Side-chain replacements in a minibinder for a Burkholderia helix-turn-helix domain protein

Target sequence: MHQMNRAEVSVSRDPVNFACENRTMTKVIRSSTSPQREFLLEALSTLGVTQETFAASIGTTRRTVENWMASPDSTASRKMPDMVWLFVDEILAPPAAEMSVPAGVSASQPQRRFLLDAMNLLGMSRVEFARRIGVPRRTLENWLADPGATEHRTLSELARRFVQLILLRAASVTRVDNLN

Starting binder, a 69-residue minibinder: SRRWRIMQRFRLFLVAYVDLLDRLAAVRRRKAESGGDGDDDDDEEEIEKLEKEIEELFKELKKLSKMLQ

In silico complex, binder last:
């Protein structure tokens, strides 16, 4: 797939000149600032929350957020997953309707049932859903695997919360449509 | 706008609140099923922590909800 698609999703594609997004621009950004650090700083400023509150709210640790924001030169620096980019974008998206808690879908369900119920409510295939939440299809398949299987992977709190946010926004849209 | 930013913060806290409520229910169910063996202290401590976090989020959500009206 195009290198541009990933870089453009990661906000580093904001410059009007695509030639400036080559590997040389990335290297300069890593030496002084990073696109993910700037993205998170803007998100924190917009939300008016501390790093600690933000981390807790999205279901991760303060250290993990610190590592995402660390200088590219630091050994603590960690690449921010695509899912985190999409989750923060979802939080920051313009509000269009009242949000509500969907009846009947609970994150306390076993993760396979939670994910299957979510895909069913959203009308999405596994391929579409994996793309929607920014994970490889294999990662989703591993979440759906039997708990005893070697490939089974535990659904993280962050992933669970992102899926719940998508469902909350979908429920709001459905209710608006039902009024018509 | 300022209303937009308030709604974004509301979304952030709401998703955390809903998840913590689900987790609290799960811990309470696990404690009830265990019958009060040696794990009770850890479960009670987690329940207390969750209840405190949920109460704080609820207060913030009420404040934000009032600002949106």
């Amino acid at each position: 797939m195009h290198q541009m698609n990933r870089a453009e999703v990661s906000v580093s594609r904001d410059p009007v000149n695509f030639a400036c997004e080559n590997r040389t621009m990335t290297k300069v950004i890593r030496s002084s600032t990073s696109p993910q650090r700037e993205f998170l700083l803007e998100a924190l400023s917009t939300l008016g929350v501390t790093q600690e509150t933000f981390a807790a709210s999205i279901g991760t640790t303060r250290r993990t957020v610190e590592n995402w924001m660390a200088s590219p030169d630091s050994t603590a620096s960690r690449k921010m997953p695509d899912m985190v980019w999409l989750f923060v974008d979802e939080i920051l998206a313009p509000p269009a309707a009242e949000m509500s808690v969907p009846a009947g879908v609970s994150a306390s369900q076993p993760q396979r049932r939670f994910l299957l119920d979510a895909m069913n409510l959203l009308g999405m295939s596994r391929v579409e859903f994996a793309r929607r939440i920014g994970v490889p299809r294999r990662t989703l398949e591993n979440w759906l695997a039997d708990p005893g299987a070697t490939e089974h992977r535990t659904l993280s709190e962050l992933a669970r919360r992102f899926v719940q946010l998508i469902l909350l926004r979908a429920a709001s849209v459905t209710r608006v449509d039902n009024l018509n | 706008s300022r209303r937009w930013r308030i709604m974004q913060r509301f979304r952030l806290f709401l998703v955390a609140y809903v998840d913590l409520l689900d987790r609290l229910a799960a811990v309470r169910r696990r404690k009830a099923e265990s019958g009060g063996d040696g794990d009770d202290d850890d479960d009670e401590e987690e329940i207390e922590k969750l209840e405190k976090e949920i109460e704080e989020l609820f207060k913030e959500l009420k404040k934000l909800s009032k600002m949106l009206q």

The binder's first helix lies across a site that includes the target's hydrophobic Leu47, Val49, Ile91, Leu92, Leu165 and Leu168, its charged Glu157, Arg160 and Arg161, and loops around Pro94 and Ser108. Every structure and binding effect here is predicted, and none is measured. Each round makes replacements in the running best, initially the starting binder.

Is the L20T variant predicted to bind better, worse or the same as the running best? Much worse, so Leu20 stays. This first-helix leucine only grazes the target's Arg161, yet threonine leaves no reliable model of the complex. So light a contact does not explain the loss; threonine, smaller and less suited to helices, may unsettle the binder itself.

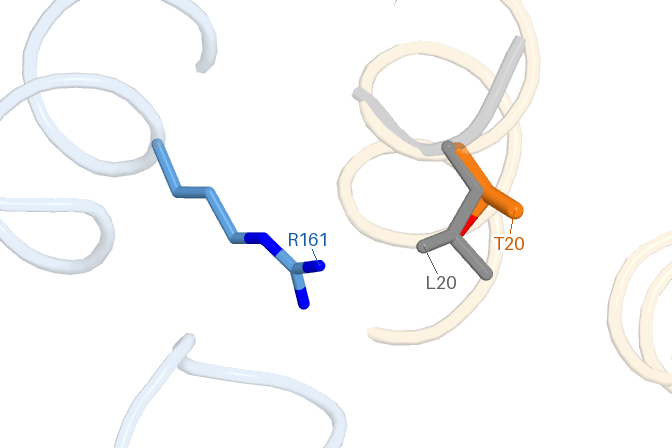
L20T near the target's Arg161, with the old side chain gray, the new one orange and target residues blue. Dashes in these pictures mark polar contacts in a single prediction; only those that persist from model to model count as bonds in the text.

Is the Q8A, R23Q, E51K variant worth synthesizing for tighter binding? Likely yes: predicted binding improves, and all three carry forward. In the first helix, Ala8 still rests on the target's Leu92 but gives up glutamine's hydrogen bond to its backbone, a bond the binder's Trp4 now makes. Gln23 bonds to the target's Glu157, where arginine had no lasting contact. Position 51, in the second helix, stays off the interface. No single replacement can take the credit.

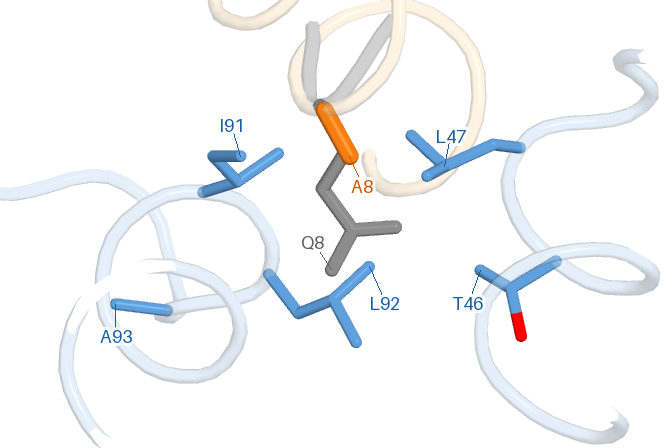
Q8A with the target's Thr46, Leu47, Ile91, Leu92 and Ala93.

Is D22A a predicted upgrade over the running best? No, it's a sideways move, and Asp22 stays. This first-helix aspartate hydrogen-bonds to the target's Ser106, Gln164 and Ala107 backbone. Alanine keeps only the packing against Ala107 and Ser108, but the binder's Asp19 picks up a bond to Gln164, which may compensate.

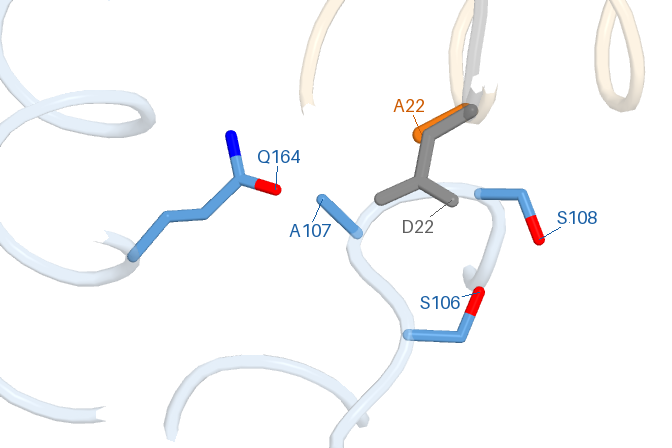
D22A with the target's Ser106, Ala107, Ser108 and Gln164.

Does L21K make predicted binding better, worse or the same? About the same, so it is not kept. Neither leucine nor lysine at this first-helix position has a steady hold on the target, which probably explains why a charge is tolerated.

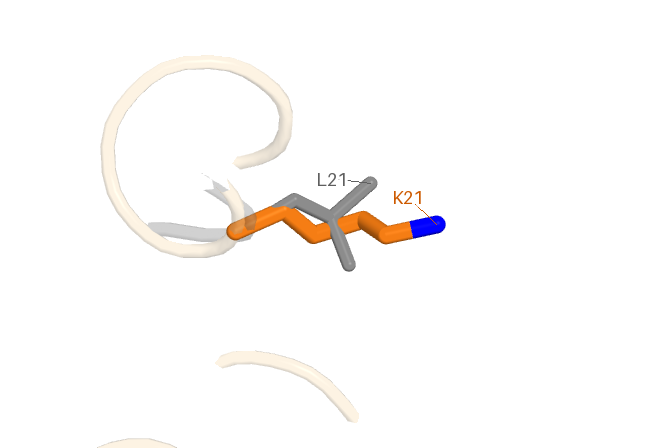
L21K, with no target residue near enough to draw.

Would the R5V, R29T, L64F variant be worth making? No, predicted binding is far worse, and it is dropped. In the first helix, Val5 leans on the target's Thr46 as arginine did, and Thr29 loses a faint touch on Ser108. Position 64, in the second helix, contacts the target in neither form. These small shifts do not account for the decline, and the culprit cannot be singled out.

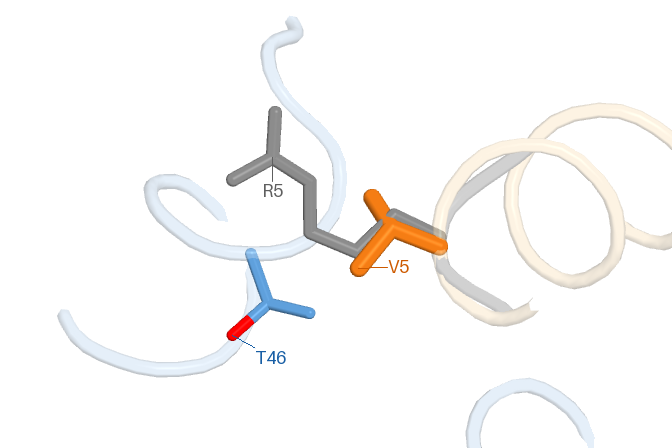
R5V beside the target's Thr46.

Is L12I an upgrade? No, it's a large predicted downgrade, so Leu12 stays. This first-helix leucine nestles among the target's Leu47, Val49, Ser57 and Ile91. Isoleucine trades Val49 for Phe54 and Ile58. It is similarly hydrophobic but branches closer to the backbone, which suggests that shape matters in this pocket.

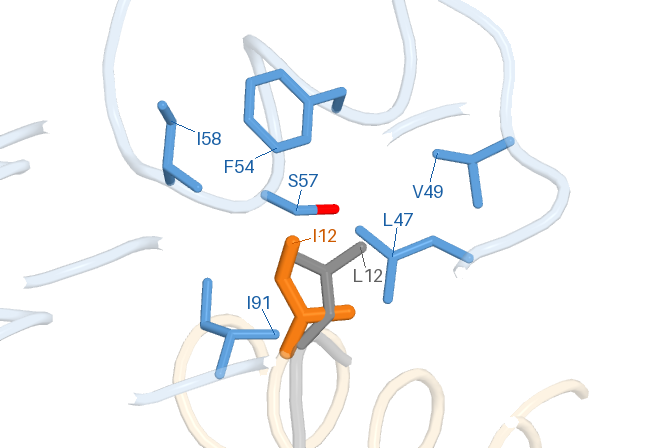
L12I among the target's Leu47, Val49, Phe54, Ser57, Ile58 and Ile91.

Is D19Q expected to bind better, worse or the same? Far worse, and it is set aside. Asp19, in the first helix, forms salt bridges with the target's Arg160 and Arg161, despite the like charge of Glu157 nearby. Neutral glutamine hydrogen-bonds to Glu157 but forfeits the bridges, and the binder's Asp22 loses its bonds to Ser106 and Ala107. Pairing with the arginines seems to outweigh relieving the repulsion.

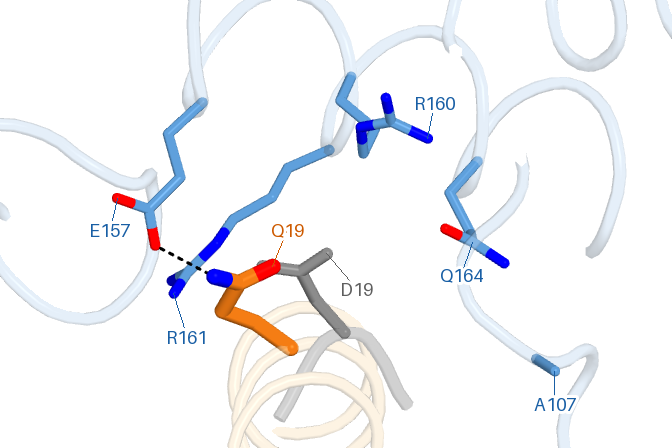
D19Q with the target's Glu157, Arg160, Arg161 and Gln164.

Does the A8K, R11N, V15W variant merit synthesis? No, it is predicted to bind much worse and goes no further. All three positions are in the first helix. Ala8 touches the target's Leu92, Arg11 donates hydrogen bonds to the backbone of Ile91, Ala93 and Pro94, and Val15 fits against Arg161, Gln164 and Leu165. The variant has no dependable placement. Asparagine may be too short, or lysine and tryptophan too large, but their effects cannot be separated.

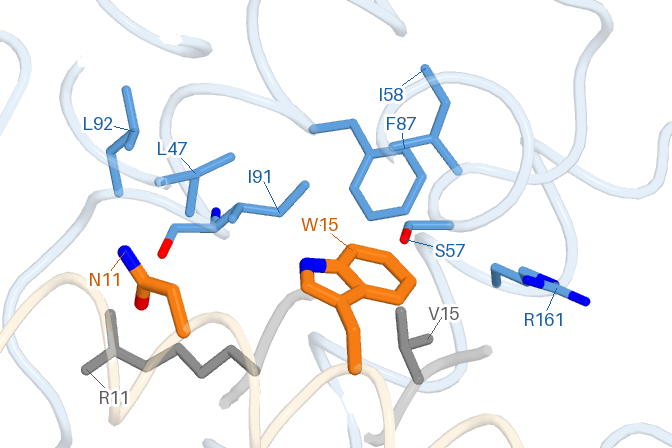
R11N and V15W, with target residues including Phe87, Ile91, Leu92 and Arg161.

Is L12F an upgrade over the running best? No, it's a steep predicted downgrade, and leucine remains. Where leucine fits between the target's Leu47, Val49, Ser57 and Ile91, phenylalanine yields no trustworthy bound structure. Together with the isoleucine result, this suggests a pocket particular about both size and shape.

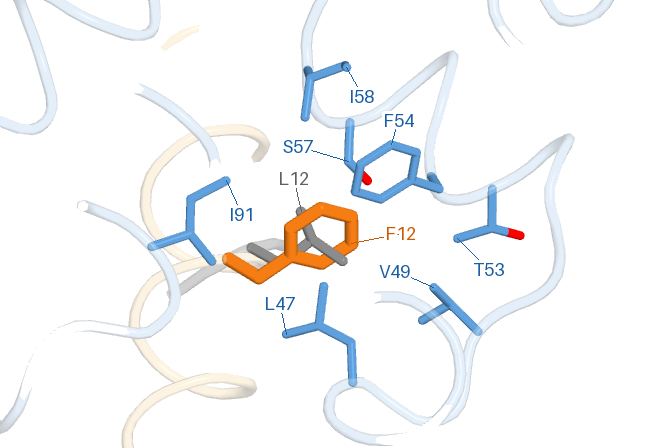
L12F with target residues including Leu47, Val49, Phe54, Ser57 and Ile91.

With A8Y, is predicted binding better, worse or the same? Much worse, so Ala8 stays. Tyrosine keeps alanine's contact with the target's Leu92, bonds to its backbone and reaches Thr46. However, the binder shifts, and its Trp4, one helical turn away, loses those same contacts. The new ring appears to crowd out its neighbor.

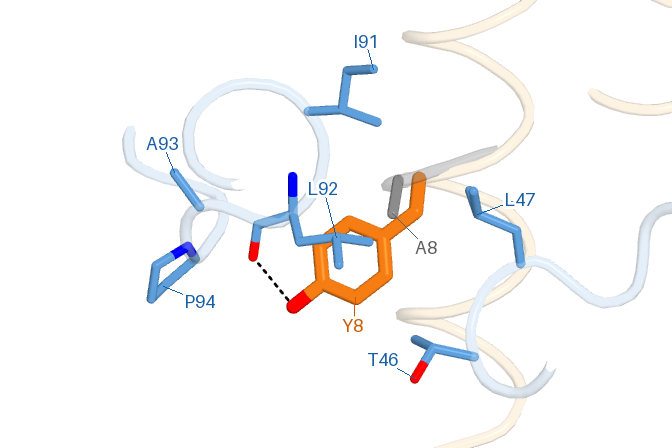
A8Y with the target's Thr46, Leu47 and Ile91 through Pro94.

Is the A25K variant worth synthesizing? Likely yes: it is predicted to bind better and becomes the running best. Alanine at this first-helix position has no steady target contact, whereas lysine's long side chain lies against the target's Ser108. The hydrogen bond to the target's Gln164 also passes from the binder's Asp22 to Asp19. Extra reach toward the loop plausibly helps.

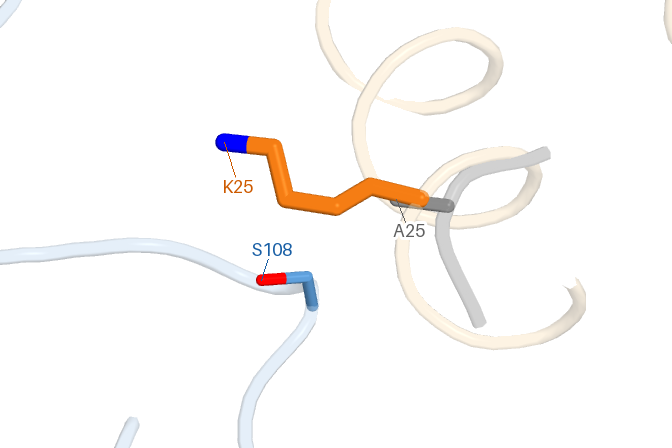
A25K beside the target's Ser108.

Does F58K count as an upgrade? No, it's a sideways move in predicted binding, and Phe58 is retained. This second-helix phenylalanine makes no lasting target contact, and lysine merely brushes the target's Leu179, apparently too lightly to matter.

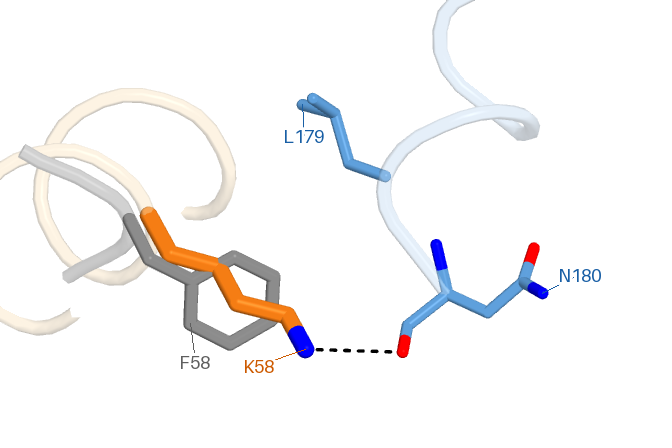
F58K near the target's Leu179 and Asn180.

Is the R5Q, L14E, D19E variant predicted to be better, worse or the same? Far worse, and none of the three is kept. Along the first helix, Arg5 rests on the target's Thr46, Leu14 on Met99 and Leu168, and Asp19 pairs with Arg160 and Arg161. The variant cannot be placed with confidence. Glu14 would put a charge against hydrophobic residues, and the longer Glu19 might misalign the salt bridges, but neither is tested alone.

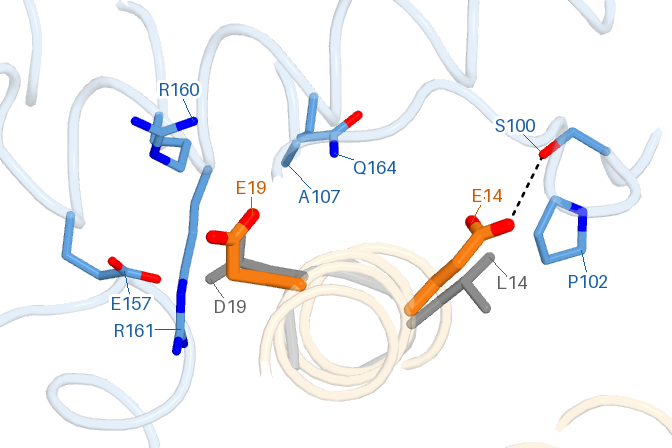
D19E and L14E, with target residues including Pro102, Glu157, Arg160, Arg161 and Gln164.

Is W4Y worth making for tighter binding? Likely yes: predicted binding improves, and it carries forward. In the running best, Trp4, near the start of the first helix, lies on the target's Ala93, Pro94 and Pro95. Tyrosine packs against Thr46, Leu92 and Pro94 and hydrogen-bonds to the Leu92 backbone. The binder's Arg11 also gains a bond to that backbone, while its Met7 and Ala8 lose contact with Pro95 and Leu92, respectively. The smaller ring may seat this end more snugly.

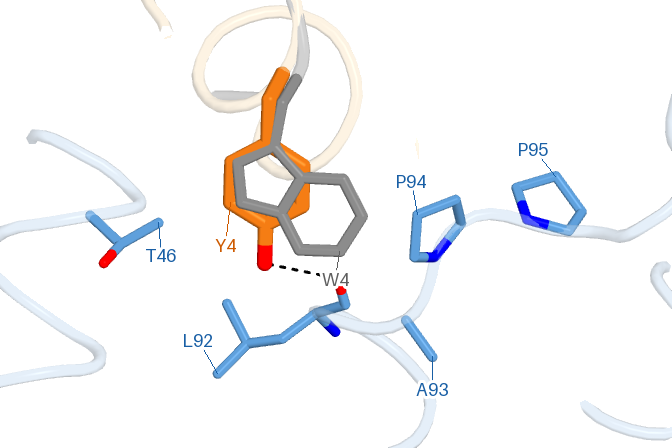
W4Y with the target's Thr46 and Leu92 through Pro95.

Is D22A an upgrade now that Lys25 and Tyr4 are present? No, it's a large predicted downgrade, so Asp22 stays. Alanine again keeps the packing but loses the bonds to the target's Ser106 and Ala107. This time the binder's Gln23 also lets go of Ala107, and Arg11 of Leu92. Asp19 already bonds to the target's Gln164, so the earlier compensation may no longer be available. A replacement that is neutral in one design can be costly in another.

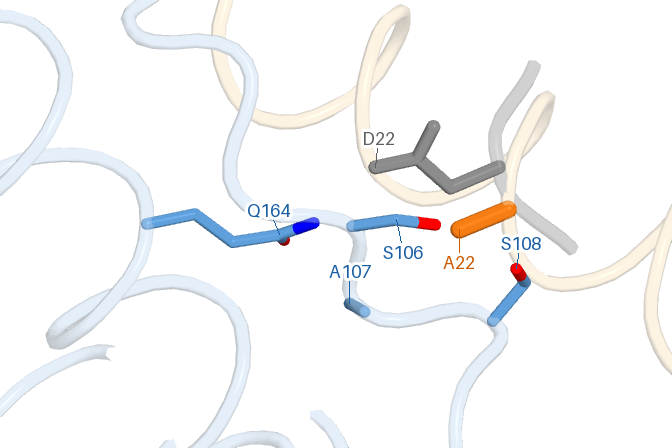
D22A in the updated binder, with the target's Ser106, Ala107, Ser108 and Gln164.

The best design overall carries W4Y, Q8A, R23Q, A25K and E51K. It is predicted to bind far better than the starting binder, with a confidently modelled interface.

Final sequence: SRRYRIMARFRLFLVAYVDLLDQLKAVRRRKAESGGDGDDDDDEEEIEKLKKEIEELFKELKKLSKMLQ

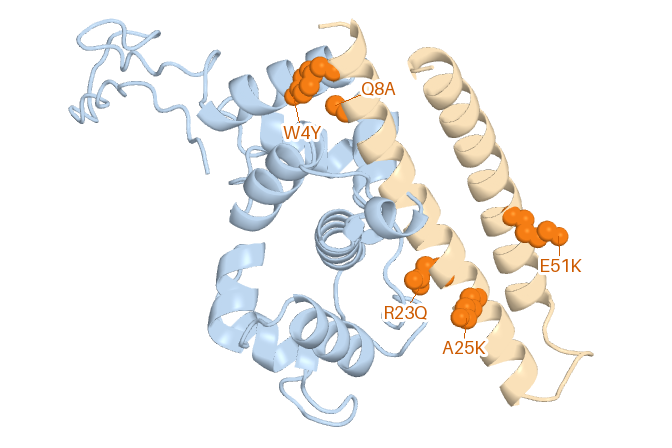
The whole final complex, with the target pale blue, the binder pale orange and side chains that differ from the start as orange spheres.

For this target, the predictions favor an interface carried by the binder's first helix. At one end, they prefer tyrosine at position 4, against the target's Thr46, Leu92 and Pro94, with a small residue at 8 to leave it room. In the middle, they favor leucine at 12 for the pocket around the target's Leu47, Val49 and Ile91. The binder's Arg11 bonds to the target backbone nearby, and its Phe13, Leu14 and Val15 supply hydrophobic packing, though none of these is tested alone.

Farther along, the predictions favor aspartate at 19 for the target's Arg160 and Arg161, aspartate at 22 for Ser106 and the Ala107 backbone, and lysine at 25 to reach Ser108. Positions 21 and 58 tolerate lysine without predicted gain. The things to avoid are a bulky ring at 8, isoleucine or phenylalanine at 12, a neutral amide at 19, threonine at 20 and, in the final design, alanine at 22.